The target is the LPS export ABC transporter periplasmic protein LptC from Bacteroidota.

Target sequence: MFIACLGVVACNDKAAVQPVATGPHKIIPEEATDLTSLLSEPVTDSSGKLGARVKGKLTAPYMLRYQLADSPYAEFPRTLHVDFYNDSLKTESQLDSKYGKYYQNQEKVFLRDSVVVKNLKKGDTLRCKQLWWDQHTEKFYTDDSVRIYTPDKILYGTGMEADQNFRWYTIKKLSGVVLTAGSAIPK

Starting minibinder sequence: NPYRIFIRSDQPVRFNDDEDDEDLDELVRLIKWLQKYLPKMSPEEIEALQKQLEQLEEELGIYIRIEPQ

In silico complex, binder last:
Amino acid sequence: MFIACLGVVACNDKAAVQPVATGPHKIIPEEATDLTSLLSEPVTDSSGKLGARVKGKLTAPYMLRYQLADSPYAEFPRTLHVDFYNDSLKTESQLDSKYGKYYQNQEKVFLRDSVVVKNLKKGDTLRCKQLWWDQHTEKFYTDDSVRIYTPDKILYGTGMEADQNFRWYTIKKLSGVVLTAGSAIPK
Amino acid sequence: NPYRIFIRSDQPVRFNDDEDDEDLDELVRLIKWLQKYLPKMSPEEIEALQKQLEQLEEELGIYIRIEPQ
């Protein structure tokens, strides 16, 4: 499992870090705009040299980082986007949400408000209101309602676990499947 | 016409198109089978299939209904 996390590998094309003044007795977060962060894991190449393999790219127009909190965290209150790469460094899946909260010590991201995960090769799209992204296990999970659109069916359920490239997923309680066969027969 | 097949399961169901057919969840295998063969069946065959599927509902904790359009 890799330790690569927000800002560990790369941050900062045009990011501006400014304290957000909030009044006395409050923790002032570090602010960043137009954030880009590479998600990577340590690897050892065939010659034994330690390097890093890029697993994805996180972008957000705005981030607040509470590094001095008792449990450090960051917020992405103005959308969050992640490209997840396959082994050939091509985007295999994408994650979008309107809000994200990164819990640094737990290596988890809580995502909410119009969460969308797509696998670009399979064509499967997850939509839900809330989703956890566990960076340590490289999985998504939720106990909330999910809807998954595929090229030939729509899945409805409650509770889900999936790999972060959305190549597989397990629906804990399947509540409906609608087969949307692409019939060429006109009505 | 496309068929609408309404399926519900009380047990967790894993979807993984990268697995061999023998490794797929039984319900996923059934869904794939229905997608392939249902358009080729007569109304009488569909009725018989529906009765057979209702027996599976009790054994597997699933609910299946086939609704032609």

None of these binders was made or tested, and all structures and binding effects are computed predictions.

## Step 1: positions 7 and 31

With Ile7Leu and Ile31Arg, the binder likely forms a far looser complex than the starting sequence, our initial working design. Ile7 in the binder's first strand and Ile31 in its first helix both rest against target Val177, and Ile7 hydrogen-bonds to Gly176, backbone to backbone. The variant has no reliable modelled pose. Arginine's charge may suit this nonpolar spot poorly, though either replacement could be responsible.

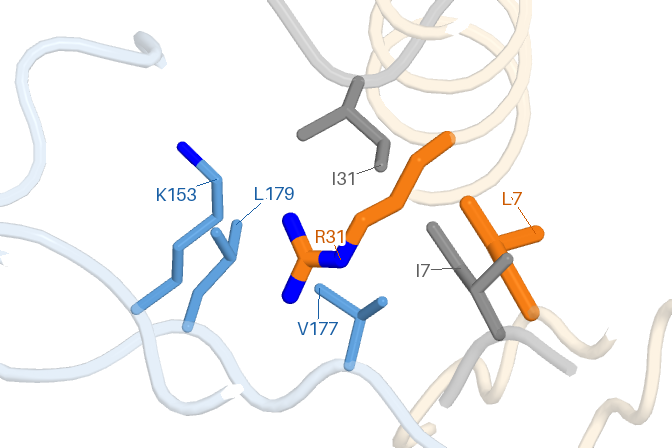
Ile7Leu and Ile31Arg near target Lys153, Val177 and Leu179, with old side chains gray, new ones orange and target residues blue. In every panel, a dashed line is a polar contact in that particular model; only those that persist from model to model count as bonds in the text.

## Step 2: positions 8 and 14

Arg8Tyr and Arg14Thr may render the binder much less potent. Arg8 only grazes target Leu174 and Ser175, while Arg14, in the second strand, lies against target Trp168. Threonine may be too short to cover that ring, but no dependable pose emerges to check this.

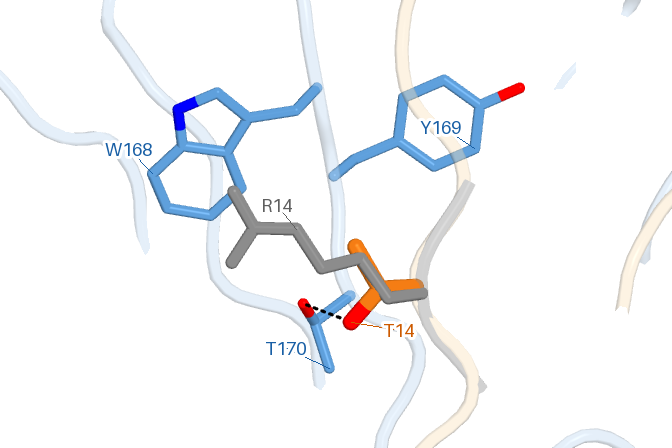
Arg14Thr beside target Trp168, Tyr169 and Thr170.

## Step 3: positions 15 and 17

For binding, Phe15Met with Asp17Lys is predicted to be detrimental. Phe15, in the second strand, contacts target Lys153, Leu155, Tyr169 and Ile171. Methionine keeps Leu155 and the packing and backbone bond with Tyr169, but loses the rest, suggesting that a flexible chain fills this site less well than a flat ring.

In the following loop, Lys17 still touches target Lys122, removes a like-charge pairing with Asp124, and adds packing and a backbone bond with Arg167. Binder Pro12 and Asn16, however, lose their contacts.

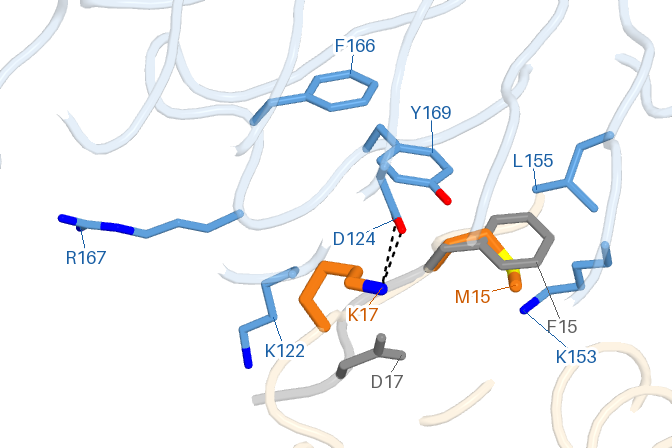
Phe15Met and Asp17Lys among target Lys122, Asp124, Leu155, Arg167 and Tyr169.

## Step 4: positions 2, 9 and 12

Introduced into the working design, Pro2Gly, Ser9Tyr and Pro12Glu produce a large predicted loss in binding. Originally, Pro2 brushes target Ser183, Ser9 shares a backbone bond with Leu174, and Pro12 leans on Lys172. The variant cannot be placed with confidence, so the cause stays open.

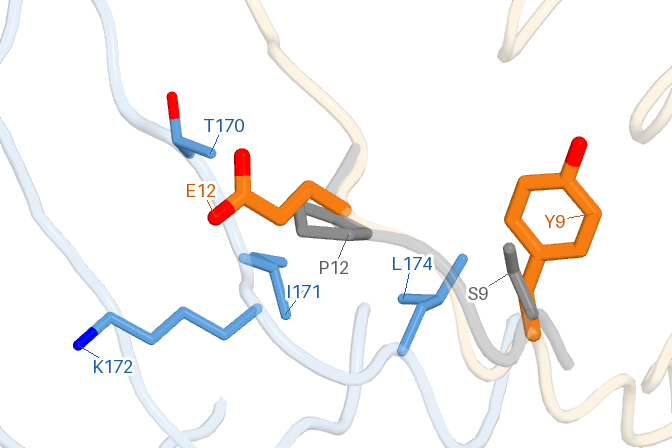
Pro12Glu and Ser9Tyr near target Thr170, Lys172 and Leu174.

## Step 5: positions 7, 15 and 27

With Ile7Val, Phe15Tyr and Leu27Phe, the binder is expected to grip far worse. Valine shortens the side chain against target Val177, tyrosine adds a hydroxyl in Phe15's largely nonpolar site, and phenylalanine enlarges a helix residue that only skims target Leu174. Any of these might disturb the fit, and no trustworthy pose distinguishes them.

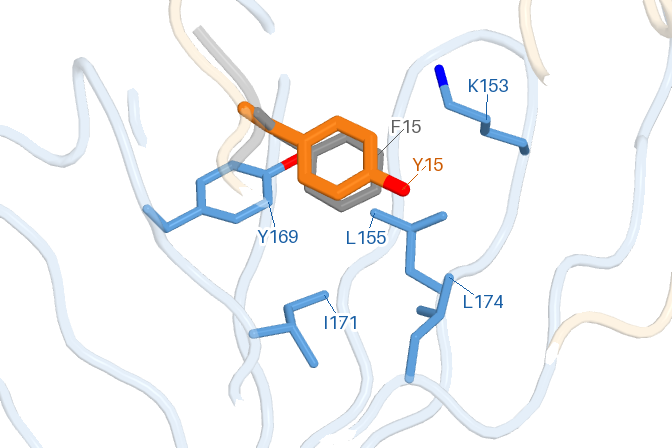
Phe15Tyr among target Lys153, Leu155, Tyr169 and Ile171.

## Step 6: positions 12, 13 and 15

The complex bearing Pro12Ile, Val13Tyr and Phe15Tyr is likely far looser. Pro12 and Val13 lead into the second strand, where Val13 pairs its backbone with target Ile171. Again there is no credible pose. Tyr15 is shared with step 5, which casts suspicion on its hydroxyl without isolating it.

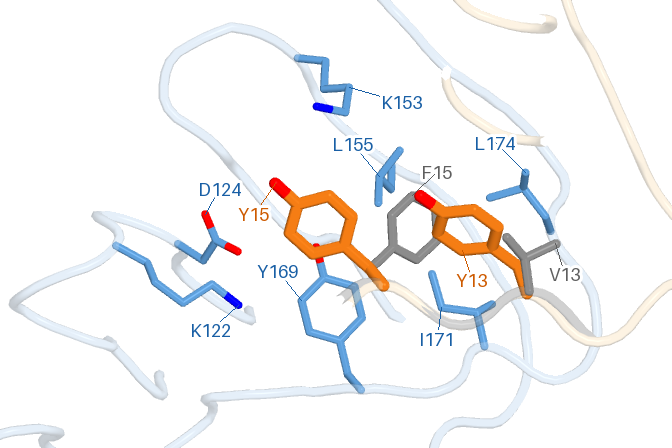
Phe15Tyr and Val13Tyr near target Leu155, Tyr169, Ile171 and Leu174.

## Step 7: positions 11, 14 and 35

Gln11Glu, Arg14Trp and Gln35Asn may make the binder much less potent. Gln11 lightly touches target Ile171 and Lys172. Gln35 reaches from the helix to hydrogen-bond with target Asp152 and pack against Leu179. Asparagine might fall short there, and tryptophan might crowd target Trp168, but without a reliable pose both remain guesses.

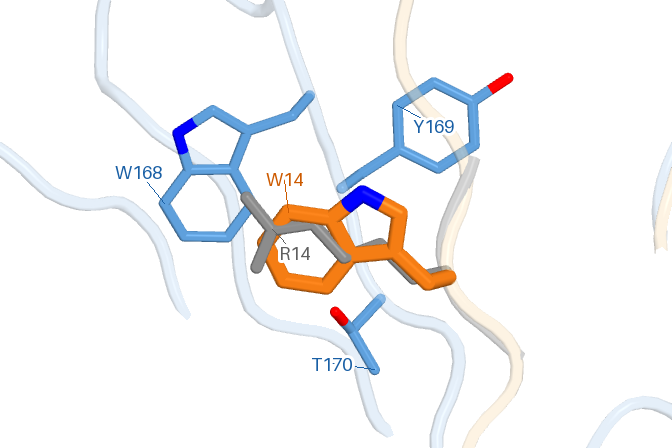
Arg14Trp beside target Trp168, Tyr169 and Thr170.

## Step 8: positions 15 and 35

Phe15Val with Gln35Lys is computed to be detrimental to binding. Of Phe15's partners, the smaller valine retains only target Tyr169. Lys35 loses the hydrogen bonds to target Asp152, despite its complementary charge, and hardly meets Leu179. The binder shifts, bringing its Val28 onto target Lys153 and its Ile31 onto Leu179, but the new contacts apparently do not compensate.

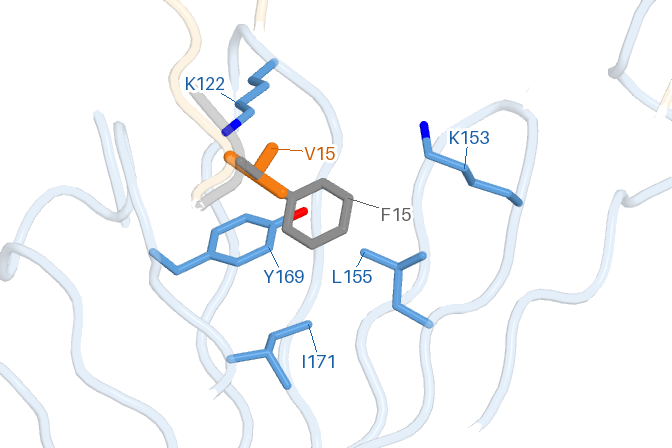
Phe15Val near target Lys153, Leu155, Tyr169 and Ile171.

## Step 9: positions 14 and 16

Arg14Glu and Asn16Gly produce a large predicted loss in binding. Both original residues lie against target Trp168. Glutamate offers that ring less nonpolar surface and glycine has no side chain, so poorer coverage is plausible, although the modelling finds no convincing pose.

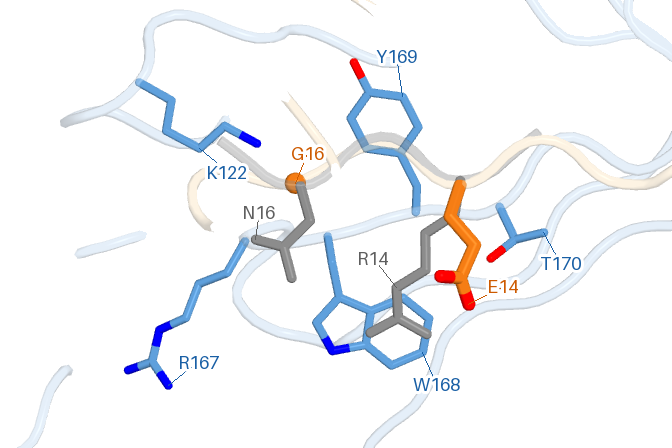
Arg14Glu and Asn16Gly around target Arg167, Trp168 and Thr170.

## Step 10: positions 11 and 12

With Gln11Glu and Pro12Glu, the binder is predicted to grip worse. Glu11 just brushes target Lys172, while Glu12 keeps proline's contact with that lysine and adds Thr170. Neither forms a salt bridge. Binder Ser9 loses its backbone bond to target Leu174, so the altered loop may disturb the strand pairing.

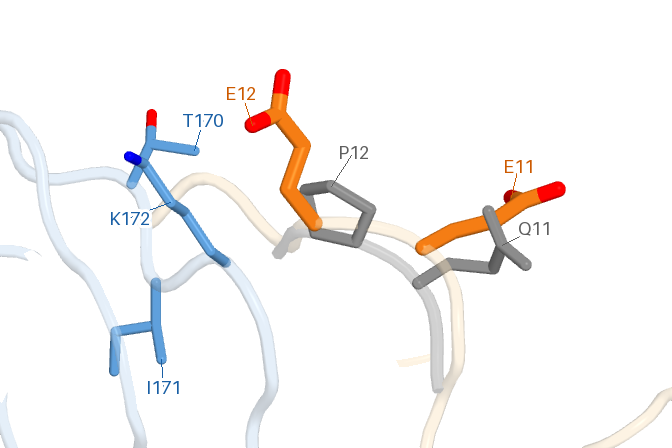
Pro12Glu and Gln11Glu beside target Thr170, Ile171 and Lys172.

## Step 11: positions 4 and 26

With Arg4Leu and Glu26Leu, the complex is likely tighter. Arg4, in the first strand, packs against target Val178, whereas leucine only grazes Val177 and Val178. Helix position 26 has no steady target contact before or after. Leucine is a reasonable neighbour for valines, but the contacts do not explain the gain. Both replacements enter the working design.

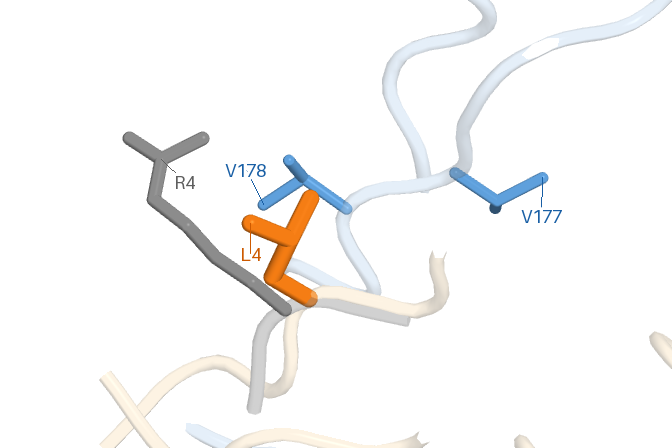
Arg4Leu near target Val177 and Val178, with the old binder laid onto the new pose.

## Step 12: positions 4 and 35

Leu4Trp and Gln35Tyr may render the binder less potent than the updated working design. Trp4 packs against target Val178, and Tyr35 spreads over Asp152, Leu179, Ala181 and Gly182. Yet Gln35's hydrogen bonds disappear, as do the backbone bonds from binder Tyr3 to target Leu179 and from Ile7 to Ser175. The extra packing apparently does not repay those losses.

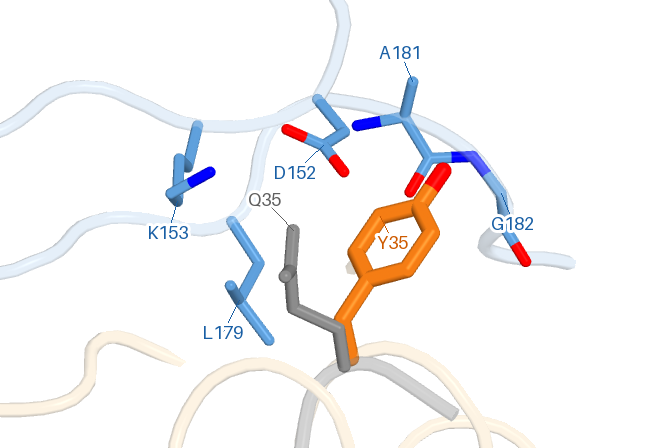
Gln35Tyr among target Asp152, Leu179, Ala181 and Gly182.

## Step 13: positions 2 and 17

For binding, Pro2Leu with Asp17Trp is predicted to be beneficial. Where proline skimmed the target, Leu2 packs against its Ala181. Trp17 stays against target Lys122 and removes the negative charge near Asp124.

The first strand also changes partners: binder Tyr3 bonds to target Thr180 instead of Leu179, Leu4 settles on Val177, and Ile5 loses Val177 and Leu179. This rearrangement or the relieved repulsion could account for the gain. Both replacements are carried forward.

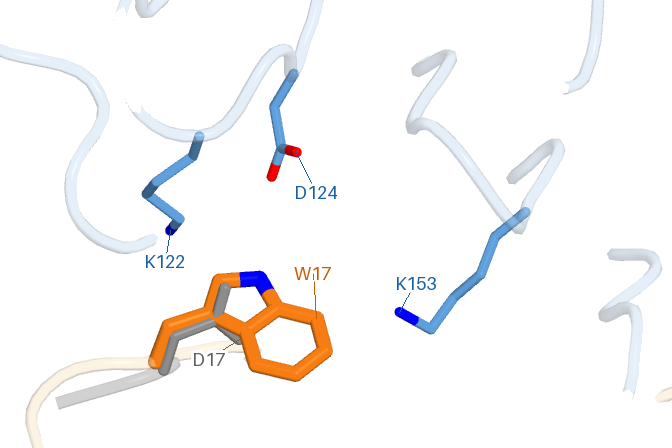
Asp17Trp near target Lys122, Asp124 and Lys153.

## Step 14: positions 12, 17 and 67

Introduced into the working design, Pro12Glu, Trp17Asp and Glu67Gln produce a large predicted loss in binding. Glu12 adds contact with target Thr170. Asp17 forms a salt bridge with Lys122 but again sits near the like-charged Asp124. Position 67, in the third strand, has no steady target contact either way. The first strand reverts to its earlier partners, giving up target Thr180, which may contribute to the loss.

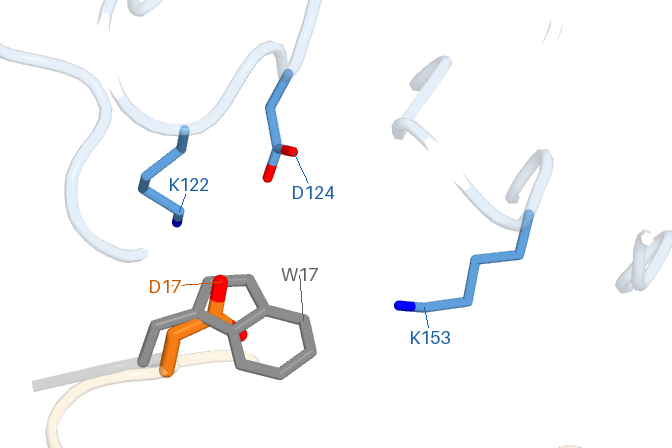
Trp17Asp beside target Lys122, Asp124 and Lys153.

## Step 15: positions 12, 14 and 17

With Pro12Glu, Arg14Leu and Trp17Asp, the binder is expected to grip better. Leu14 gives up arginine's hydrogen bond to target Thr170 and packs on both Trp168 and Thr170. Glu12 now hydrogen-bonds to that threonine while still touching Lys172. Asp17 makes a salt bridge with Lys122 without the close approach to Asp124, and binder Phe15 gains packing on target Ile171.

Leucine may free Thr170 for glutamate, but this variant differs from step 14's at both 14 and 67, so its role is not isolated. All three replacements join the working design.

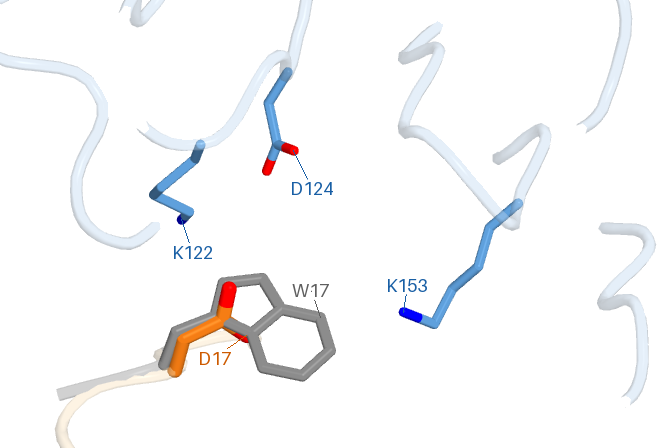
Trp17Asp with target Lys122, Asp124 and Lys153.

## Step 16: positions 7, 14 and 39

The complex bearing Ile7Thr, Leu14Tyr and Pro39Thr is likely far looser. Thr7 loses isoleucine's packing on target Gly176 and moves its backbone bond to Ser175. Tyr14 keeps Trp168 but not Thr170. In the helix, Thr39 loses proline's contact with target Thr180, and binder Tyr3 lets go of that residue too. New helix contacts with target Val177 and Leu179 seem not to offset the disturbed strand pairing.

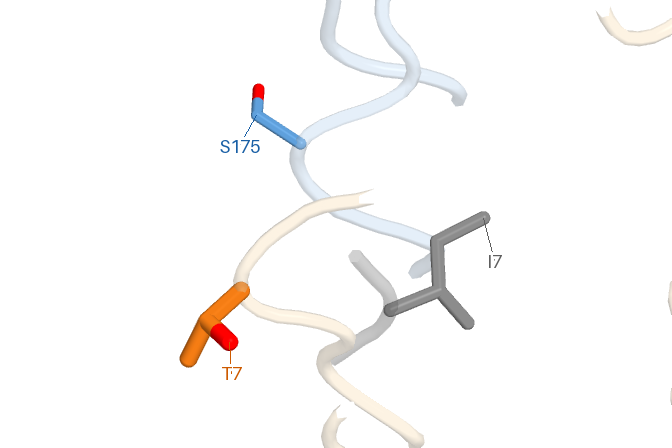
Ile7Thr beside target Ser175, with the old binder laid onto the new pose.

## What the target asks of a binder

The best design overall comes from step 15 and carries Pro2Leu, Arg4Leu, Pro12Glu, Arg14Leu and Glu26Leu. It has a confidently modelled interface and is predicted to bind far better than the start.

Final sequence: NLYLIFIRSDQEVLFNDDEDDEDLDLLVRLIKWLQKYLPKMSPEEIEALQKQLEQLEEELGIYIRIEPQ

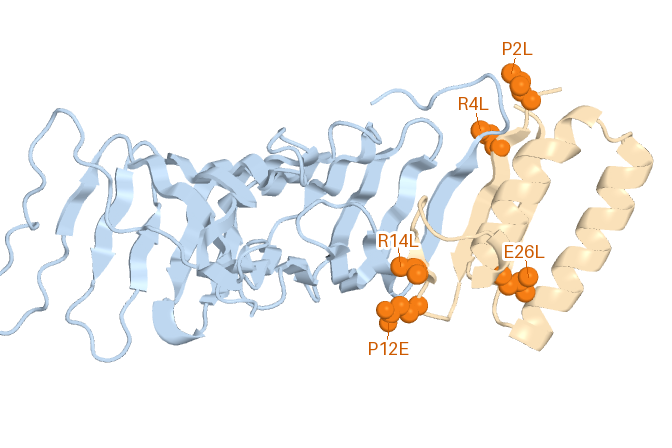
The whole final complex, with the target pale blue, the binder pale orange and side chains that differ from the start as orange spheres.

The predictions favor a binder that pairs backbones with the target's strands. Binder Tyr3, Ile5, Ile7 and Ser9 bond to target Thr180, Val178, Gly176 and Leu174, while Val13 and Phe15 bond to Ile171 and Tyr169.

Nonpolar side chains cover this framework: phenylalanine at 15 against target Leu155, Tyr169, Ile171 and Leu174, leucine at 14 on Trp168, leucine at 4 on Val177 and Leu179, and isoleucine at 7 and 31 on Gly176 and Val178. The favored polar partners are Gln35 for target Asp152 and, alongside Leu14, Glu12 for Thr170 and Asp17 for Lys122.

Because replacements always came in groups, these preferences are inferences. The predictions argue against replacing Phe15, Ile7 or Gln35, against aromatic, acidic or short polar residues at 14, and against buying side-chain packing at the cost of backbone pairing.